Mutating an antibody Fv against a nuclear transport factor 2 family protein

The target was a nuclear transport factor 2 family protein from Streptomycetaceae: MKTWTEQPAEADVEDTVRRYFEHLRARRIPEAEQLVDHTYTSVRHVLESLWSGSVEADGIVDGEESPFTAGEWERDFSWLDELALADFSWGHTGSHVYVTITYHERVIEVALSFWIKPTDAGWHLSGPATLW

The starting Fv, with its heavy (H:) and light (L:) chains each numbered sequentially: VH: QVQLQQSGAELVRPGTSVKVSCKASGYRFTAFAMEWIKQRPGQGLEWIGVIDNREDTINYNEKFRVKATLTADKSSSTAYMQLSSLTSDDSAVYFCARSFFSYWGQGTLVTVSA VL: DIVMTQAAPSVPVTPGESVSISCRSSKSLDDLEEIILDFWFLQRPGQSPQVLIYRDHLRFSGVPDRFSGSGSGTAFTLRISRVEAEDVGVYYCMQSPEDYRTFGSGTRLEIK

A model of the two together, with the target as the first chain:
């Protein structure tokens, strides 16, 4: 688990979130899990939420099955290349950040929320929670 | 294509209850929360609350916590709002909207008349 | 907790001109950890509301580039360049603390 000895600067957290998505895009799930504590979620849940707010909302119609419903979600992560991390919105103490995401340059209806928390082992990044 | 189809207009008496439905299609119902909004004739928008069927959580505007009850039926992809103890102040158009508000139902007119 | 004020209930505009619509939030600086999201909506006559802008600059699908937002702190502005007849309606701002929503009072855009 990635940790910091003191509360990280916002830029360091943003770089870590970008690396998290780079690992996801490359199907490096264990590496992504080393950057973010998923105690209350899972990579599958995060990806399903992003899919629903992006690919499903843009082009999956009635009668087509989501790869998450079909159990095939790990086969192809290339759709993540169509997403962009468009904005980081910080709480004033630097312990909470919302990540706004676009698909084909338009805001999608899923944002990701991360928390920066102190623990006995240091400060770490927790989440993401999906927001609407 | 995403659609939110609301139930038809209601003409009801004071003191009774009414249940408005919002049927979702064109997306996976449990992937998004559902918002409810009130608009009285000639007036602005009031947020009633949101139901998140993934987490089974509901957040109400405190003004509506007693008046409104939000529920959802995953098997029919339908959200519901029940209004209780109706008065003339409850006469309004009620909208459902998917979270982040990109998609709205067409509105349901509720008229409370003696 | 949050009260959203749109000081102008109505703004007249000539087609082709630009217009700005303002919104002010009563949010206290003492609530500094909570992240608050800003939205702008248009409700055209006889229609359901339509979301336009998220935050101060991100447009939703189908929203023309002539719509833009700006703001800092508790003051927010929607700007519409080259106003067209289809832009007539009531504009609402909204702030969204986590899992709670508050709409502004609304500003009617009228073509002259």
């Amino acid at each position: 688990m990635k940790t910091w000895t003191e509360q990280p600067a916002e830029a360091d957290v943003e770089d870590t979130v970008r690396r998290y998505f780079e690992h996801l895009r490359a199907r490096r799930i264990p590496e992504a899990e080393q950057l973010v504590d998923h105690t209350y979620t899972s990579v599958r849940h995060v990806l399903e939420s992003l899919w629903s707010g992006s690919v499903e909302a843009d082009g999956i119609v009635d009668g087509e099955e989501s790869p998450f419903t079909a159990g095939e979600w790990e086969r192809d992560f290339s759709w993540l290349d169509e997403l962009a991390l468009a904005d980081f919105s910080w709480g004033h103490t630097g312990s909470h950040v919302y990540v706004t995401i676009t698909y084909h340059e338009r805001v999608i209806e899923v944002a990701l929320s991360f928390w920066i928390k102190p623990t006995d082992a240091g400060w770490h990044l927790s989440g993401p929670a999906t927001l609407w | 294509q995403v659609q939110l189809q609301q139930s038809g207009a209601e003409l009801v008496r004071p003191g009774t209850s009414v249940k408005v439905s919002c049927k979702a299609s064109g997306y996976r119902f449990t992937a998004f929360a559902m918002e409810w909004i009130k608009q009285r004739p000639g007036q602005g928008l009031e947020w009633i609350g949101v139901i998140d069927n993934r987490e089974d959580t509901i957040n109400y505007n405190e003004k509506f916590r007693v008046k409104a009850t939000l529920t959802a039926d995953k098997s029919s992809s339908t959200a519901y709002m029940q209004l209780s103890s109706l008065t003339s102040d409850d006469s309004a158009v009620y909208f459902c909207a998917r979270s982040f508000f990109s998609y709205w139902g067409q509105g349901t007119l509720v008229t409370v008349s003696a | 907790d949050i009260v959203m004020t749109q000081a102008a209930p109505s703004v007249p505009v000539t087609p082709g001109e630009s217009v700005s619509i303002s919104c002010r939030s009563s949010k206290s600086l003492d609530d500094l950890e909570e992240i608050i999201l800003d939205f702008w909506f248009l409700q055209r006559p006889g229609q359901s509301p339509q979301v336009l802008i998220y935050r101060d600059h991100l447009r939703f699908s189908g929203v023309p580039d002539r719509f833009s937002g700006s703001g800092s702190g508790t003051a927010f502005t929607l700007r519409i360049s080259r106003v067209e007849a289809e832009d007539v309606g009531v504009y609402y701002c909204m702030q969204s603390p986590e899992d709670y929503r508050t709409f502004g009072s609304g500003t009617r855009l009228e073509i002259k």

All structures and binding changes were computed by a predictive model, not measured.

The first variant put histidine in place of L:Ile35, a CDR-L1 residue that lay against the target's Ser89, Trp90, His96, Val97 and Tyr98. The modelled interaction got weaker, and the starting design remained the current lead. No reliable pose emerged, but a polar ring may have suited this strand surface less well than an aliphatic side chain.

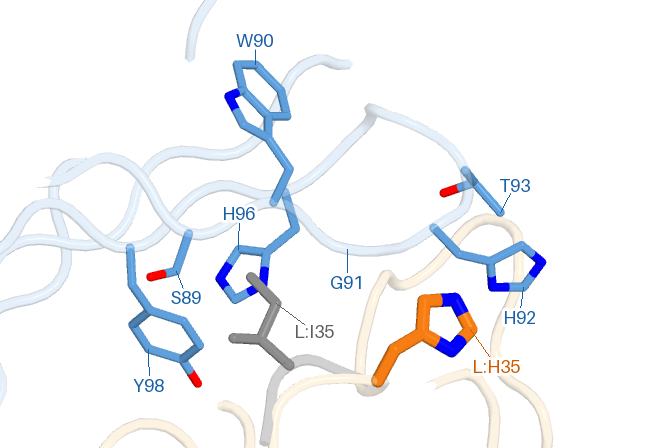
Histidine (orange) in place of L:Ile35 (gray), with target residues in blue, including Ser89, Trp90, His96 and Tyr98. In every panel, a dashed line is a polar contact in that particular model; a bond that most other predictions lack is treated as absent in the text.

Next came glutamine in place of L:Glu33, which touched target Thr93 and hydrogen-bonded to its side chain and backbone. This variant scored below the current lead and could not be placed with confidence. Glutamine has nearly the same shape without the charge, so the starting pose may have relied on the carboxylate as a hydrogen-bond acceptor.

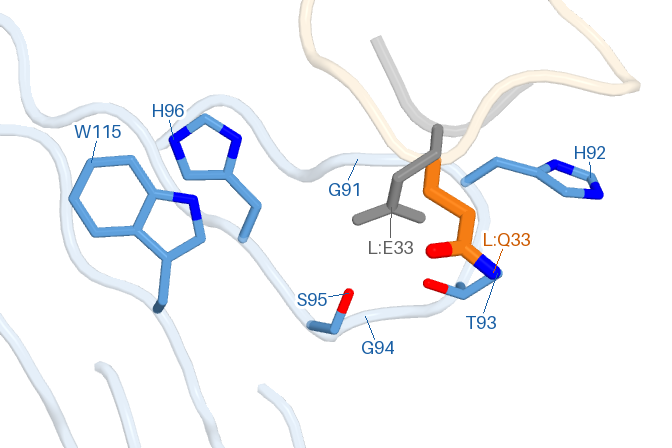
Glutamine in place of L:Glu33, near target His92, Thr93 and Ser95.

One variant paired isoleucine in place of L:Leu58 with tryptophan in place of L:Phe60. Both original CDR-L2 residues rested on target Val107, and the leucine also met Thr100. Predicted binding weakened. The new contacts were uncertain, and although altered branching or a larger ring could have spoiled the fit, neither mutation could be blamed individually.

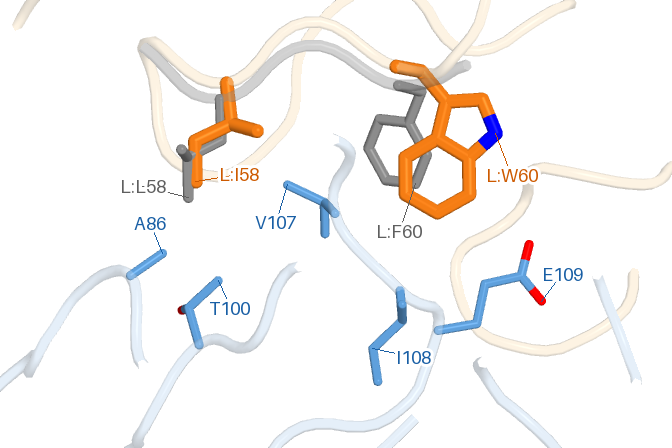
Isoleucine in place of L:Leu58 and tryptophan in place of L:Phe60, overlaid on the earlier pose beside target Thr100 and Val107.

In CDR-L3, leucine was tried in place of L:Arg101, which only grazed target Trp132. The result fell below the current lead. There was no dependable structure to inspect, and so faint an original contact did not explain the loss.

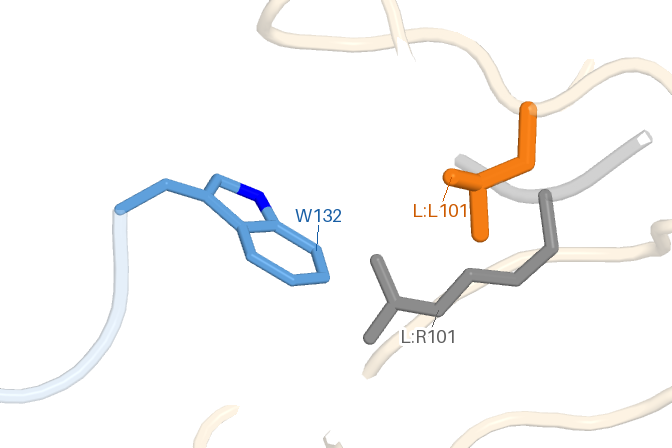
Leucine in place of L:Arg101, with target Trp132.

Histidine in place of H:Arg98 changed a CDR-H3 residue that formed a salt bridge with target Glu109. The modelled interaction became weaker, and the binding geometry was left unresolved. Histidine is shorter than arginine and mostly uncharged at neutral pH, so it probably could not maintain the bridge.

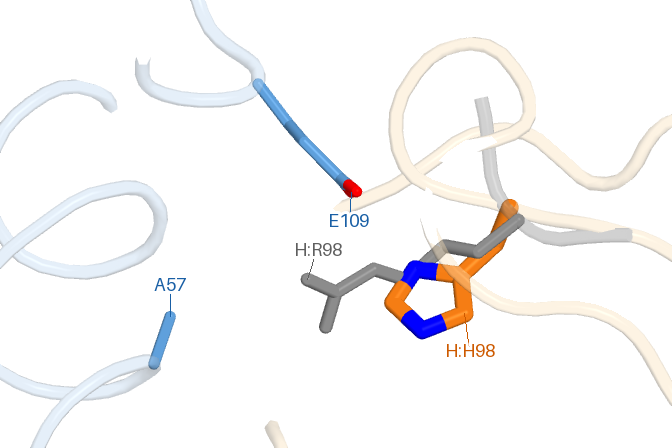
Histidine in place of H:Arg98, overlaid on the earlier pose near target Ala57 and Glu109.

Back in CDR-L1, phenylalanine went in place of L:Leu37, which sat against target Tyr98. This variant scored far above the starting design and became the current lead. The ring kept Tyr98 and also reached target Trp132, suggesting that a larger, flat side chain could span these aromatic residues. The pose shifted as well: H:Phe100 met target Val110, L:Glu34 met target Trp115, and the L:Leu29 backbone hydrogen-bonded to target His92. Among the losses was a salt bridge between L:Arg55 and target Asp87, so the gain may have reflected the whole rearrangement.

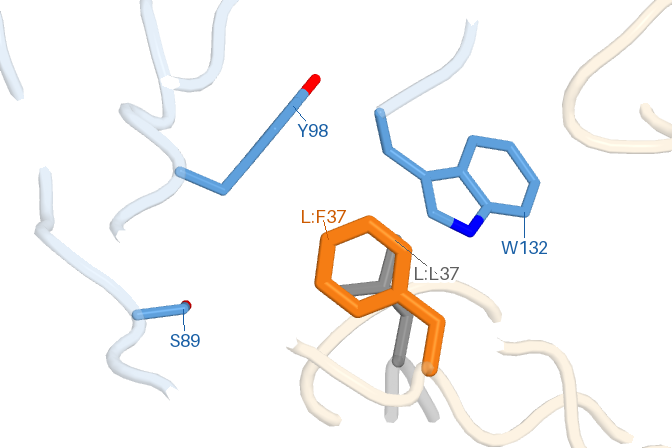
Phenylalanine in place of L:Leu37, with target Ser89, Tyr98 and Trp132.

The following variant had tyrosine in place of H:Arg54, a CDR-H2 residue that now leaned on His45 in a target helix. The modelled interaction grew stronger, and the mutation was carried forward. Tyrosine retained the His45 contact, perhaps offering that ring a better packing partner than a flexible, charged chain. Nearby, H:Ala31 reached target Ser49, while H:Arg28 gained contact with target Phe68 and a backbone hydrogen bond to target Ser52.

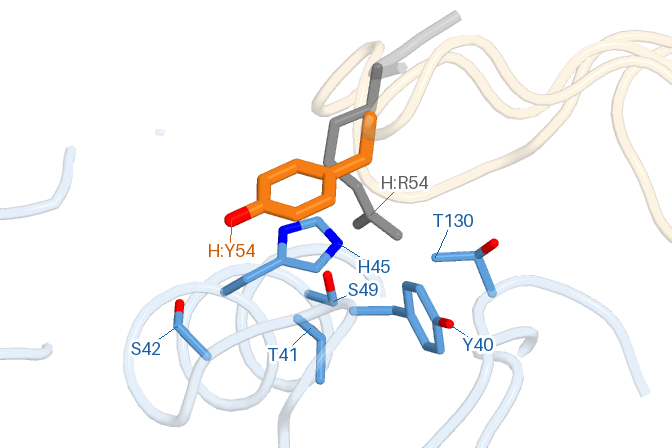
Tyrosine in place of H:Arg54, near target Thr41, Ser42, His45 and Ser49.

Serine in place of H:Tyr103 was then combined with lysine in place of L:Pro97. The tyrosine had brushed target Glu56 and Glu109, and the proline had lightly touched target Trp132. The pair scored far below the current lead. Neither new residue held a consistent target contact, and the pose moved. H:Arg28 lost its recent gains, and H:Asp52 lost a hydrogen bond to target Thr130. One or both mutations may have disturbed the loops that positioned other residues.

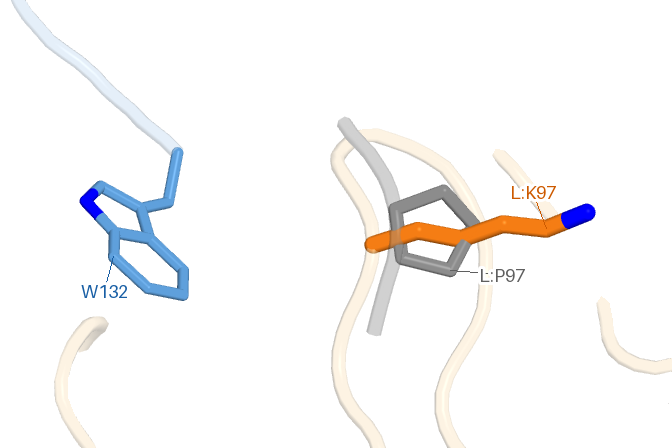
Lysine in place of L:Pro97, with target Trp132.

Another pairing put isoleucine in place of H:Arg28 and proline in place of L:Ile35. The arginine had a salt bridge to target Glu48, along with its Phe68 and Ser52 contacts. L:Ile35 covered target Ser89 and His96 through Tyr98, its backbone bonding to His96. Predicted binding was about the same, so the current lead stayed. H:Ile28 kept the Ser52 bond and lay against target Glu48, Glu64 and Glu65, while L:Pro35 covered much the same strand surface without the His96 bond. New packing may have offset the lost polar contacts, or the mutations may have cancelled each other.

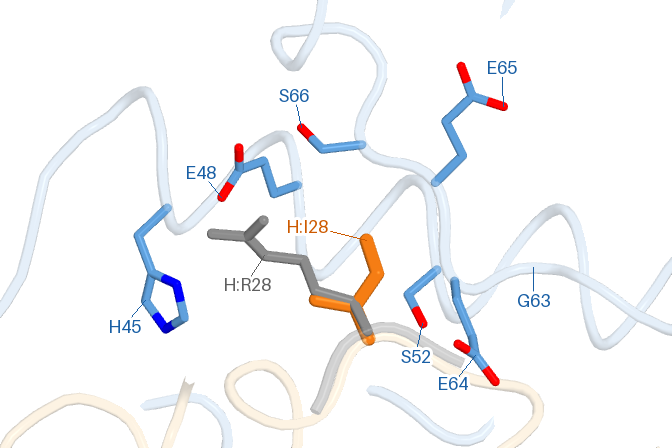
Isoleucine in place of H:Arg28, near target Glu48, Ser52, Glu64 and Glu65.

Alanine in place of H:Arg98 came together with threonine in place of L:Leu58. By now the arginine formed salt bridges with target Glu56 and Glu109, and the leucine still touched target Val107. The modelled interaction got much weaker, with no trustworthy pose. Removing a positive charge from between acidic residues was a plausible cause, consistent with the earlier histidine result, though the smaller, more polar threonine could also have contributed.

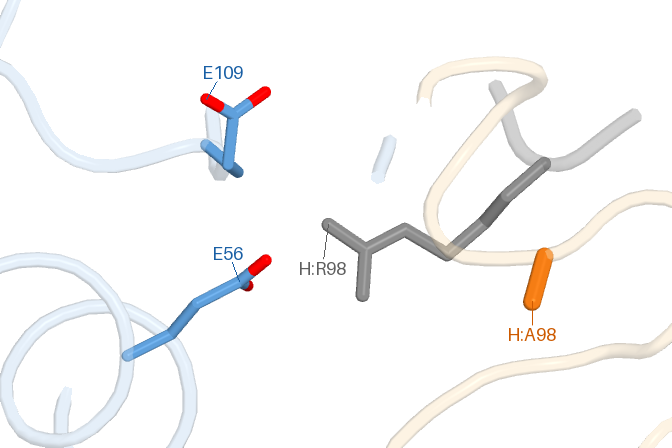
Alanine in place of H:Arg98, with target Glu56 and Glu109.

The next variant carried valine in place of H:Ala31, which touched target Ser49, and serine in place of L:Pro97, which skimmed target Trp132. It scored above the current lead and replaced it. Valine spread across Glu48, Ser49 and Ser52 of the target helix, and the serine backbone hydrogen-bonded to Trp132. Elsewhere, H:Tyr54 gained a hydrogen bond to target Ser42 and L:Ile35 reached Trp132, while H:Arg28 let go of target Ser52 and Phe68. Fuller helix packing and a less constrained CDR-L3 backbone were both reasonable explanations, but their effects were not separated.

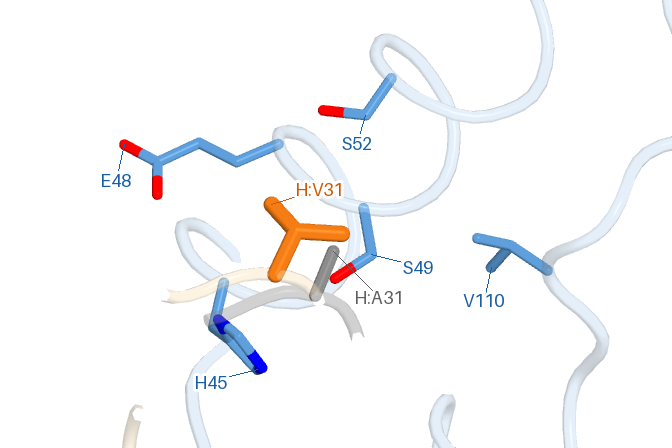
Valine in place of H:Ala31, near target Glu48, Ser49 and Ser52.

Histidine was then tested in place of H:Tyr54, which bonded to target Ser42 and rested against His45. The variant scored about level with the current lead and was not kept. Histidine preserved the His45 packing without the hydrogen bond, which suggested that a ring mattered more here than the tyrosine hydroxyl.

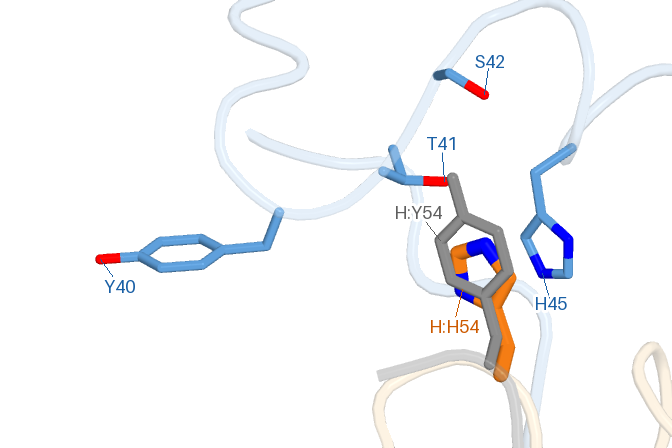
Histidine in place of H:Tyr54, with target Tyr40, Thr41, Ser42 and His45.

In CDR-H1, histidine went in place of H:Phe32, whose ring contacted target Val110. The modelled interaction hardly changed, and phenylalanine stayed. Histidine settled against target Glu109 instead, and H:Phe100 picked up target Ala111, so one set of contacts along this loop apparently substituted for another.

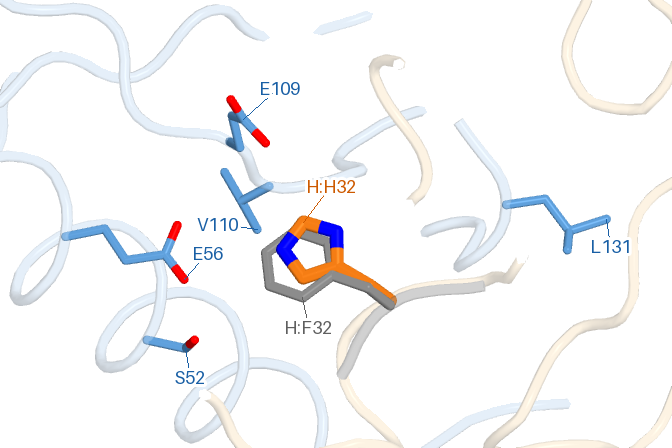
Histidine in place of H:Phe32, near target Glu56, Glu109 and Val110.

Isoleucine in place of H:Phe100 removed a CDR-H3 ring that lay against target Glu109, Leu131 and Trp132. Predicted binding held roughly steady, leaving the current lead unchanged. Isoleucine made only glancing contact with Glu109 and Trp132, while L:Arg55 gained a hydrogen bond to the Glu109 backbone. That bond may have compensated, or the ring may have contributed less than its contacts implied.

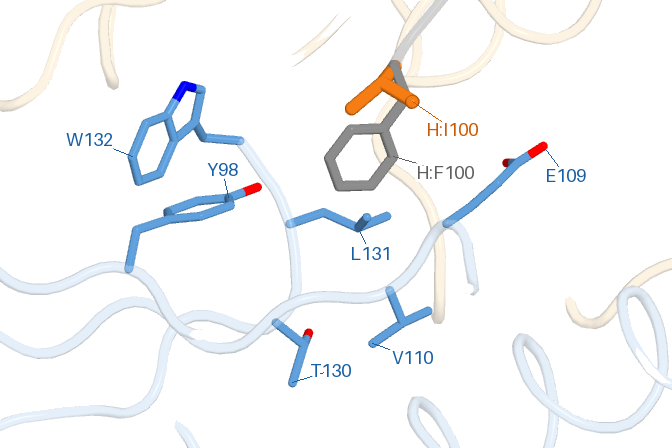
Isoleucine in place of H:Phe100, near target Glu109, Leu131 and Trp132.

Serine was tried in place of L:Glu33, which by this stage lay against target Ser95 and Trp115. The variant scored on a par with the current lead and was not adopted. Serine touched target Thr93. The glutamate had already lost its original hydrogen bonds to Thr93, which may explain why removing the charge was tolerated here but costly in the starting design.

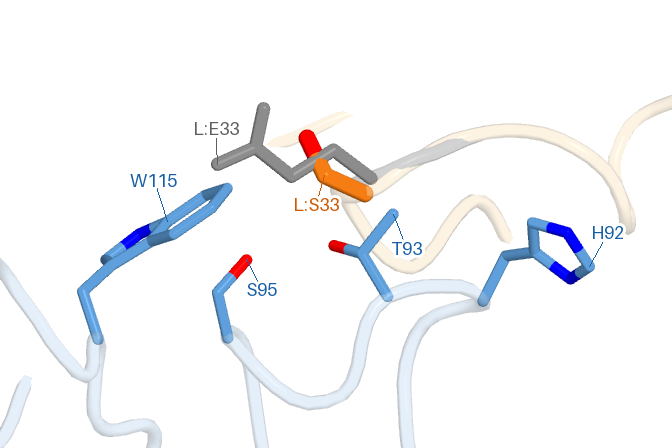
Serine in place of L:Glu33, with target His92, Thr93, Ser95 and Trp115.

The best design overall combined phenylalanine in place of L:Leu37, tyrosine in place of H:Arg54, valine in place of H:Ala31 and serine in place of L:Pro97. It scored far above the start, with a confidently predicted interface.

Its sequence was: VH: QVQLQQSGAELVRPGTSVKVSCKASGYRFTVFAMEWIKQRPGQGLEWIGVIDNYEDTINYNEKFRVKATLTADKSSSTAYMQLSSLTSDDSAVYFCARSFFSYWGQGTLVTVSA VL: DIVMTQAAPSVPVTPGESVSISCRSSKSLDDLEEIIFDFWFLQRPGQSPQVLIYRDHLRFSGVPDRFSGSGSGTAFTLRISRVEAEDVGVYYCMQSSEDYRTFGSGTRLEIK

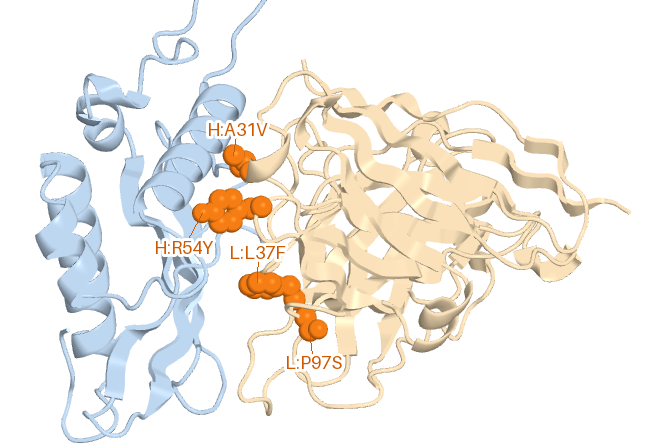
The final complex, with the target in pale blue, the binder in pale orange and the mutated side chains as orange spheres.

Against this target, the predictions favored an aromatic residue at L:37 spanning target Tyr98 and Trp132, the mutation with the largest gain. They also favored arginine at H:98, facing target Glu56 and Glu109. Along the target helix, they preferred a ring at H:54 against His45, with tyrosine and histidine about equal. Valine at H:31 on that helix and serine at L:97 beside Trp132 were favored as a pair, and a nonpolar side chain at L:35 appeared to suit the target strands around Trp90 and His96.

The predictions argued against histidine at L:35 or H:98, leucine at L:101 and, in the starting pose, glutamine at L:33. They also disfavored the paired mutations involving L:Leu58 beside target Val107, and serine at H:103 combined with lysine at L:97, so even residues with little target contact were not always safe to change. In the best design, H:32, H:100 and L:33 each tolerated the substitution tried there, without a predicted gain.